# Substitutions in a minibinder against a CopG-family protein

The target was a ribbon-helix-helix protein of the CopG family from Lachnospiraceae.

Target sequence: MEMKTISFKMTDEEIAMLDSEAKRANMSRSDYIRNNINNRAVSVIDKSKEFYQCLIKLNEAIEATELKMGCGELTFIREAEAMLWQQLYL

Starting minibinder: DEEAEEIARRMLERLEEFGLEEKYEIAERAFEYFASNSGEMSIEELIELVGAALLEVSAMEEEGHDAEALDAIDERLEEMLREAIRAKLRQ

In silico complex, binder last:
């Protein structure tokens, strides 16, 4: 994979902080920056669209099952669902 | 992703190896833990929560609750497990 060079300006204080954190993590400056960008992007994807869509479908299945079995039978599953909804921004 | 599907398949096989009483104990202990912790969950914790819900459904089916109705819930939980594993592999 061919890498491209980009350039941007930072203050001396920002550079010192970046280098300190990269050294603490045992990474080069470039690796540290890439790692922080990749981790942020992965976290956003993990908790938004795909989980929201799965959770909507799960709720539909739970509602259909309650019509057949009664609400009391699914108490723990409803608790798990509530915890999952809590992890999403709606 | 074929890797996430294989990991999920192995996890599901492992979950079915537990006895009925063990499934309930493990699932309910996990629910109590997560109910006590209101913070943001890691992807590993989300996987654990979904696994606990799968154990509960499996135990209910083994006890003879309406298996056809519970299969719909199981199918959606398995999809969620696969999505969580895919997300973990992207990390």
């Amino acid at each position: 994979m061919e890498m491209k060079t980009i350039s941007f300006k930072m203050t001396d204080e920002e550079i010192a902080m970046l280098d300190s954190e990269a050294k603490r993590a045992n990474m080069s400056r470039s690796d540290y920056i890439r790692n922080n960008i990749n981790n942020r992007a992965v976290s956003v994807i993990d908790k938004s669209k795909e989980f929201y869509q799965c959770l909507i479908k799960l709720n539909e299945a739970i509602e259909a099952t309650e019509l057949k079995m009664g609400c009391g039978e699914l108490t723990f599953i409803r608790e798990a669902e509530a915890m999952l909804w809590q992890q999403l921004y709606l | 992703d074929e890797e996430a599907e294989e990991i999920a398949r192995r996890m599901l096989e492992r979950l079915e190896e537990f006895g009925l009483e063990e499934k309930y104990e493990i699932a309910e202990r996990a629910f109590e833990y997560f109910a006590s912790n209101s913070g943001e969950m890691s992807i590993e914790e989300l996987i654990e929560l979904v696994g606990a819900a799968l154990l509960e459904v499996s135990a209910m089916e083994e006890e003879g609750h309406d298996a056809e109705a519970l299969d719909a819930i199981d199918e959606r939980l398995e999809e969620m497990l696969r999505e969580a594993i895919r997300a973990k592999l992207r990390q």

All structures and binding outcomes described here were computed, and none was measured.

## F34M and A69T

With F34M and A69T, the binder was predicted to fall behind the starting design. Its F34 had rested on target M83, while A69 had fitted against target T65, K68 and M69, with a backbone hydrogen bond to T65. The mutant could not be placed reliably, and neither substitution could be singled out.

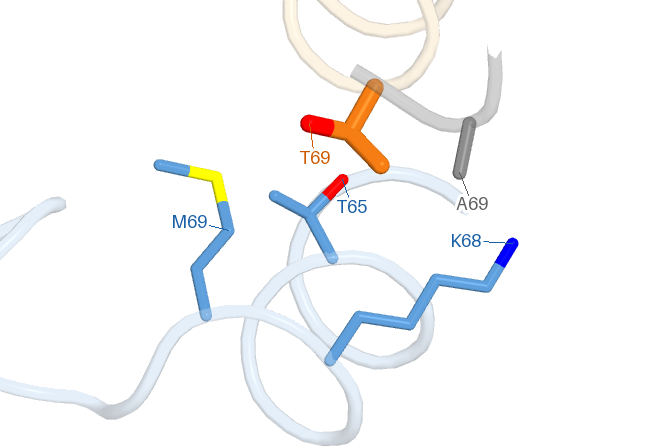
A69T beside target T65, K68 and M69, with the old side chain in gray, the new one in orange and target residues in blue. These views use one predicted model apiece and draw its polar contacts as dashes; only those that persist from model to model count as bonds in the text.

## A69M and L70Y

Together, A69M and L70Y were harmful to predicted binding. Both original residues had touched target M69, and two larger side chains may have crowded that spot, although no dependable pose emerged to show it.

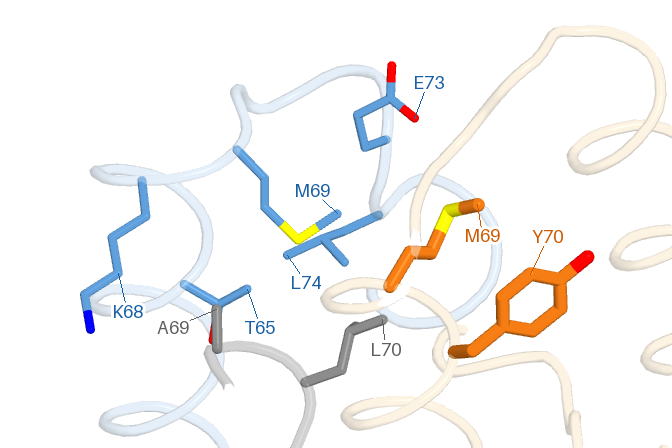
A69M and L70Y, overlaid on the earlier pose, near target T65, K68, M69, E73 and L74.

## F31Q and M41L

Carrying F31Q and M41L, the modelled complex appeared less stable than the starting one. Binder F31 had covered target F76, A80 and M83, and binder M41 had met target Q87 through packing and a backbone hydrogen bond. Polar glutamine plausibly suited the hydrophobic patch poorly, but the pose was uncertain and M41L may have contributed.

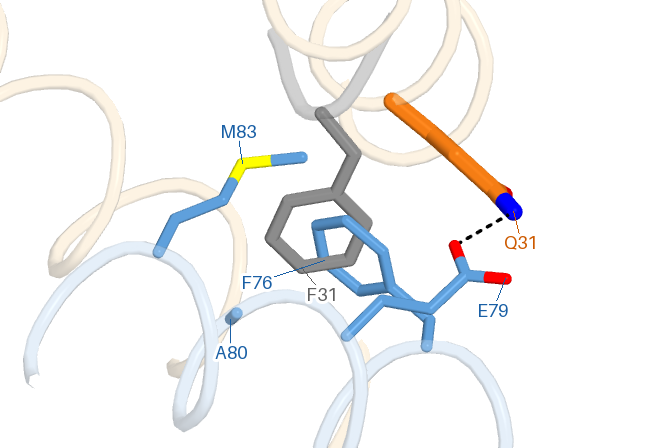
F31Q beside target F76, E79, A80 and M83.

## L49M

L49M left the starting design as the better predicted binder. Leucine had nestled against target A80, M83 and L84, whereas the mutant had no well-defined placement. Since both side chains are hydrophobic, leucine's branched shape probably mattered.

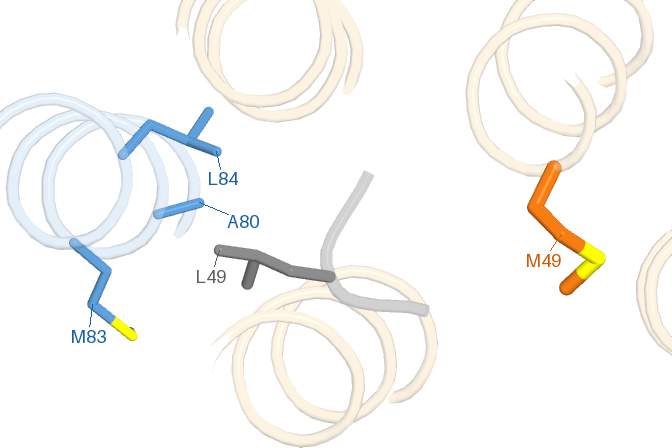
L49M, overlaid on the earlier pose, near target A80, M83 and L84.

## E40G and I73T

For predicted binding, E40G with I73T was very harmful. Binder E40 had only grazed target Q87, but I73 had sat among target A61, I62, T65 and L74. A smaller, more polar residue in that cluster seemed the likelier cause, though glycine could also have loosened the loop. The new contacts could not be established.

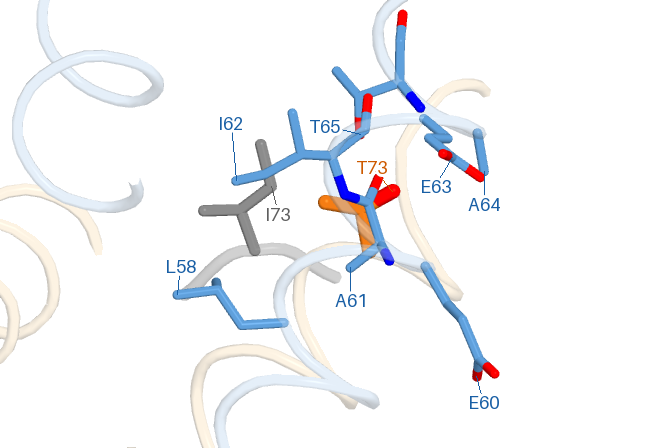
I73T, overlaid on the earlier pose, near target L58, A61, I62 and T65.

## D66E

With D66E, the computed complex looked less stable than the starting one. The aspartate had leaned on target M69 from a binder loop. Glutamate kept the charge and added just one methylene, yet no reliable pose resulted. The contacts did not explain this sensitivity.

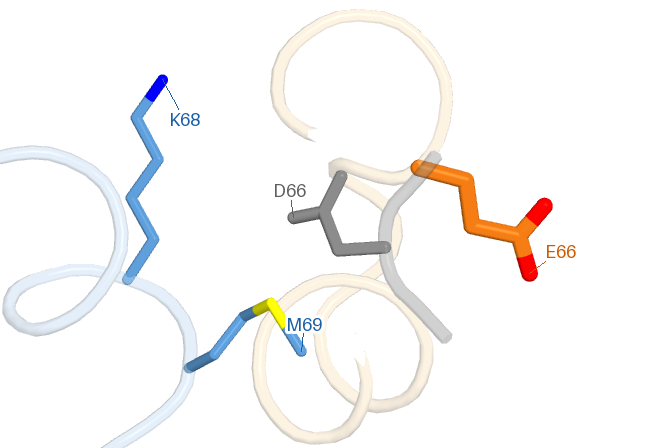
D66E, overlaid on the earlier pose, near target K68 and M69.

## M80V and A87M

The mutant bearing M80V and A87M was predicted to outperform the starting design by a wide margin. Binder V80 kept the methionine's contacts with target C54 and L55 but gave up L84. Where A87 had merely brushed target D46, M87 reached I45, D46 and F51. Binder I43 also gained contact with target V44, and binder E83 with target F51.

The added hydrophobic coverage offered a plausible explanation, although neither substitution was tested alone. Both were carried forward.

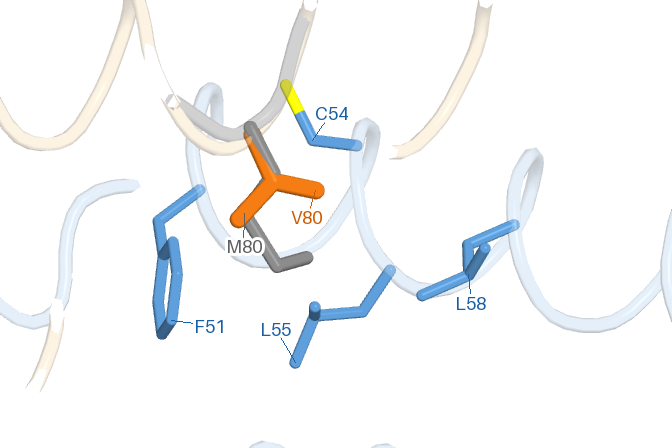
M80V, with the old binder overlaid on the new pose, near target F51, C54, L55 and L58.

## A53R

A53R severely harmed predicted binding relative to the best design so far. The alanine had made only glancing contact with target I77 and A80, and the mutant could not be positioned with confidence. That light contact may have marked a tight, nonpolar space unsuited to a long, charged side chain.

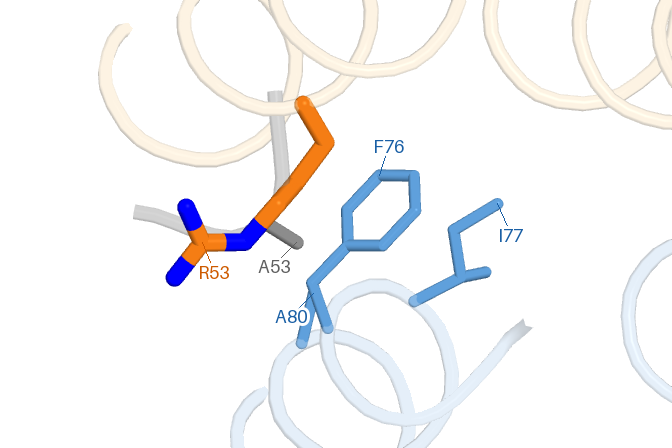
A53R beside target F76, I77 and A80.

## E83M

Carrying E83M, the modelled complex appeared about as stable as that of the best design so far. Methionine retained contact with target E50 and F51, added C54 and removed a like-charge pairing with E50, which formed a salt bridge with binder R86. However, binder L46 lost target F51, and binder V80 lost target C54. Gains and losses may have cancelled, and the substitution was not kept.

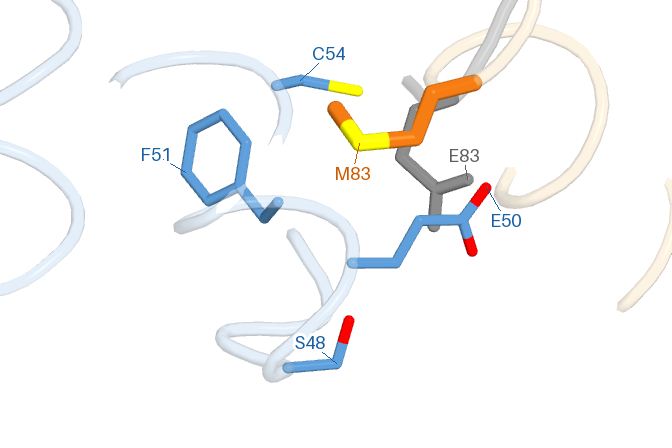
E83M beside target S48, E50, F51 and C54.

## R14M and A53N

With R14M and A53N, the mutant was expected to bind less well than the best design so far. Position 14 had no consistent target contact before or after. Binder N53 pressed on target F76, in place of alanine's faint contacts with I77 and A80, and the pose shifted. Binder V57 and M60 gained target F76, while binder F31 lost both F76 and A80. This again suggested limited room at position 53.

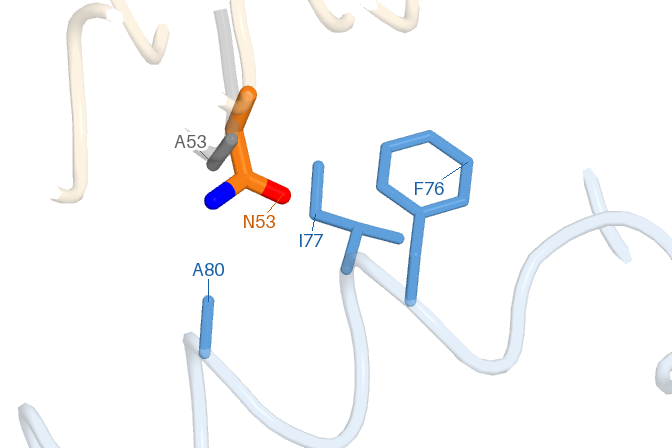
A53N beside target F76, I77 and A80.

## F31M

For predicted binding, F31M was beneficial. In the best design so far, phenylalanine had touched target F76 and A80. Methionine held both and extended to E79 and M83, while binder A27 also met target F76. A flexible, still hydrophobic chain probably followed this surface better than a rigid ring. F31M was carried forward.

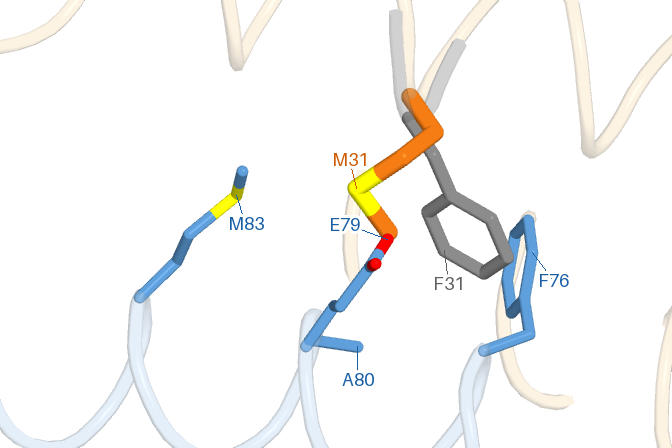
F31M beside target F76, E79, A80 and M83.

## E44D

With E44D, the computed stability of the complex was essentially unchanged. Glutamate had hydrogen-bonded to target S43, whereas the shorter aspartate made no lasting contact, so the bond apparently contributed little. The binder retained E44.

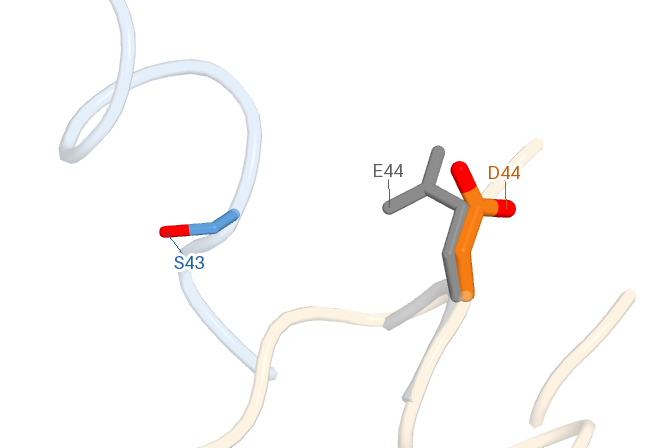
E44D beside target S43.

## E40H and A53K

E40H with A53K left the best design so far as much the stronger predicted binder. Histidine, like glutamate, only skimmed target Q87 and L90. Lysine lay against target I77 and A80, which alanine had hardly reached, and target F76 exchanged binder A27 and M31 for V57 and M60. Every larger residue tried at position 53 had thus accompanied a loss, pointing to disrupted packing nearby.

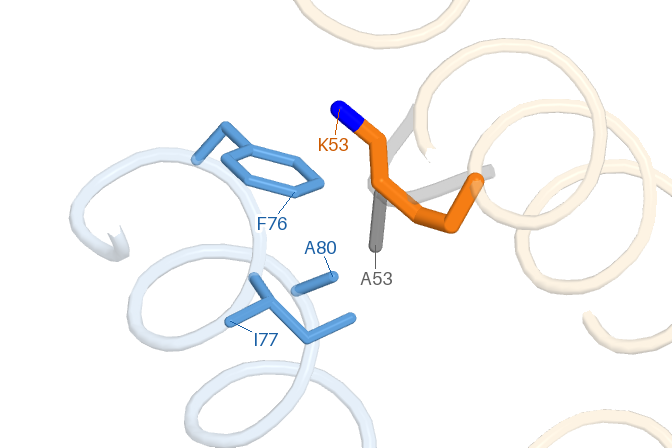
A53K beside target F76, I77 and A80.

## I43H

I43H was inconsequential for predicted binding and was not adopted. Isoleucine had lain along target S43, V44 and I45, while histidine found no steady partner. The contacts did not reveal why this cost so little.

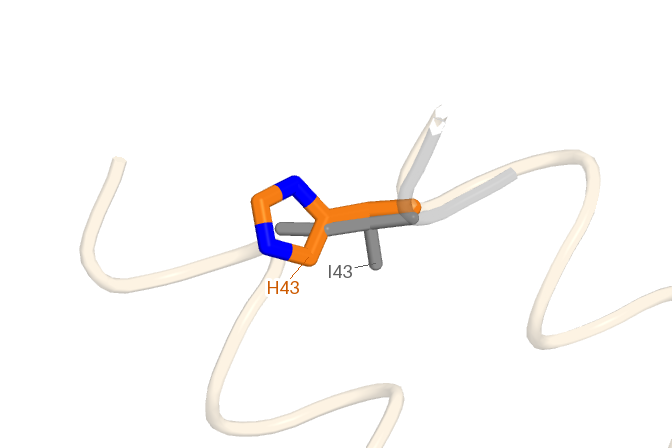
I43H, with the old binder overlaid on the new pose and no target residue near enough to be drawn.

## L46V

Carrying L46V, the modelled complex seemed about as stable as before. Leucine had spanned target I45, F51 and L84, but valine reached only F51. Neighbours may have compensated, as binder V50 picked up target L84 and binder V80 picked up target F51. L46 was retained.

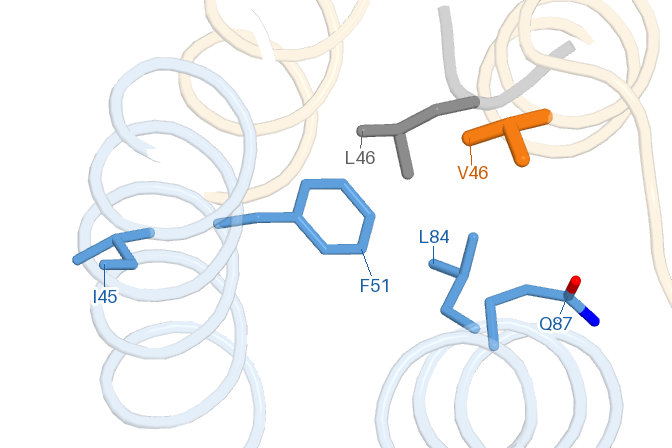
L46V beside target I45, F51, L84 and Q87.

## A35R, E40R, E56K and A72L

The mutant combining A35R, E40R, E56K and A72L was predicted to surpass the best design so far. Binder positions 35, 40 and 72 had scarcely touched the target. Now R35 formed a salt bridge with target E79, and L72 rested on target A61. R40 lay against target L90 and hydrogen-bonded to its backbone, despite the like charge of target K47 nearby. K56 preserved the glutamate's packing against target F76 and I77.

The benefit may have come from a broader interface, but it could not be assigned to any one substitution. All four were carried forward.

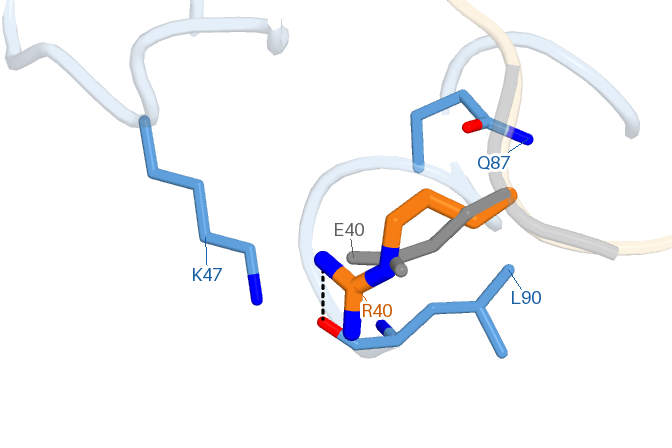
E40R beside target K47, Q87 and L90.

## E83A

E83A made little difference to predicted binding and was not kept. Like methionine earlier, alanine maintained contact with target E50 and F51, added C54 and removed the negative charge beside E50. Some packing appeared elsewhere, but hydrogen bonds from binder R40 and A69 to target L90 and T65 disappeared. Relieving the apparent repulsion had again brought no net gain.

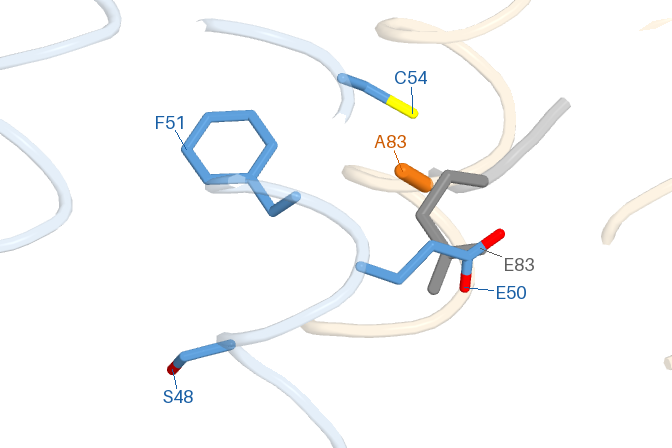
E83A beside target S48, E50, F51 and C54.

## E28F and L70P

With E28F and L70P, the modelled complex appeared far less stable than that of the best design so far. Binder E28 had only grazed target F76, while L70 had contacted target M69. Proline lacks the amide hydrogen needed within a helix and may have distorted the binder's fourth helix. Without a trustworthy pose or separate mutants, this remained an inference.

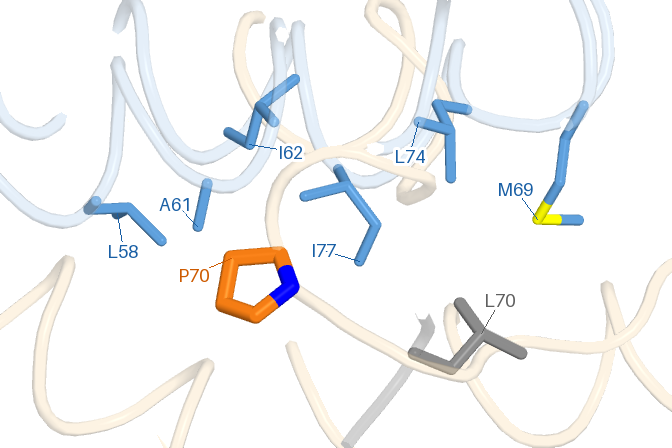
L70P, overlaid on the earlier pose, near target I62, M69, L74 and I77.

## The resulting design

The best design overall carried F31M, A35R, E40R, E56K, A72L, M80V and A87M. It had a confidently modelled interface and was predicted to bind far better than the starting design.

Final sequence: DEEAEEIARRMLERLEEFGLEEKYEIAERAMEYFRSNSGRMSIEELIELVGAALLKVSAMEEEGHDAEALDLIDERLEEVLREAIRMKLRQ

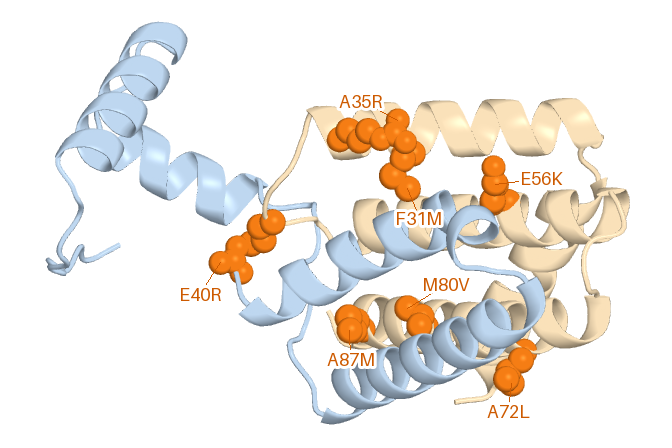
The whole final complex, with the target in pale blue, the binder in pale orange and side chains that differ from the start as orange spheres.

## What this target asks of a binder

The predictions favored a broad, closely fitted hydrophobic surface. On the binder's second and third helices, this meant flexible M31 and branched L49 over the target patch formed by F76, A80, M83 and L84, with a small alanine at position 53. On the fourth helix, the favored designs had small A69 and aliphatic L70 and I73 around target I62, T65 and M69. They also paired compact V80, against target C54 and L55, with long M87, against target I45 and F51.

Binder arginines facing target E79 and the L90 backbone were favored as part of a group with K56 and L72. Binder positions 43, 44, 46 and 83 tolerated the replacements tried without a predicted gain.

The predictions argued most consistently against larger polar or charged residues at binder position 53, and also disfavored the conservative L49M and D66E. Paired substitutions suggested, less certainly, avoiding polar residues at 31 and 73, extra bulk at 69 and 70, and proline within the fourth helix.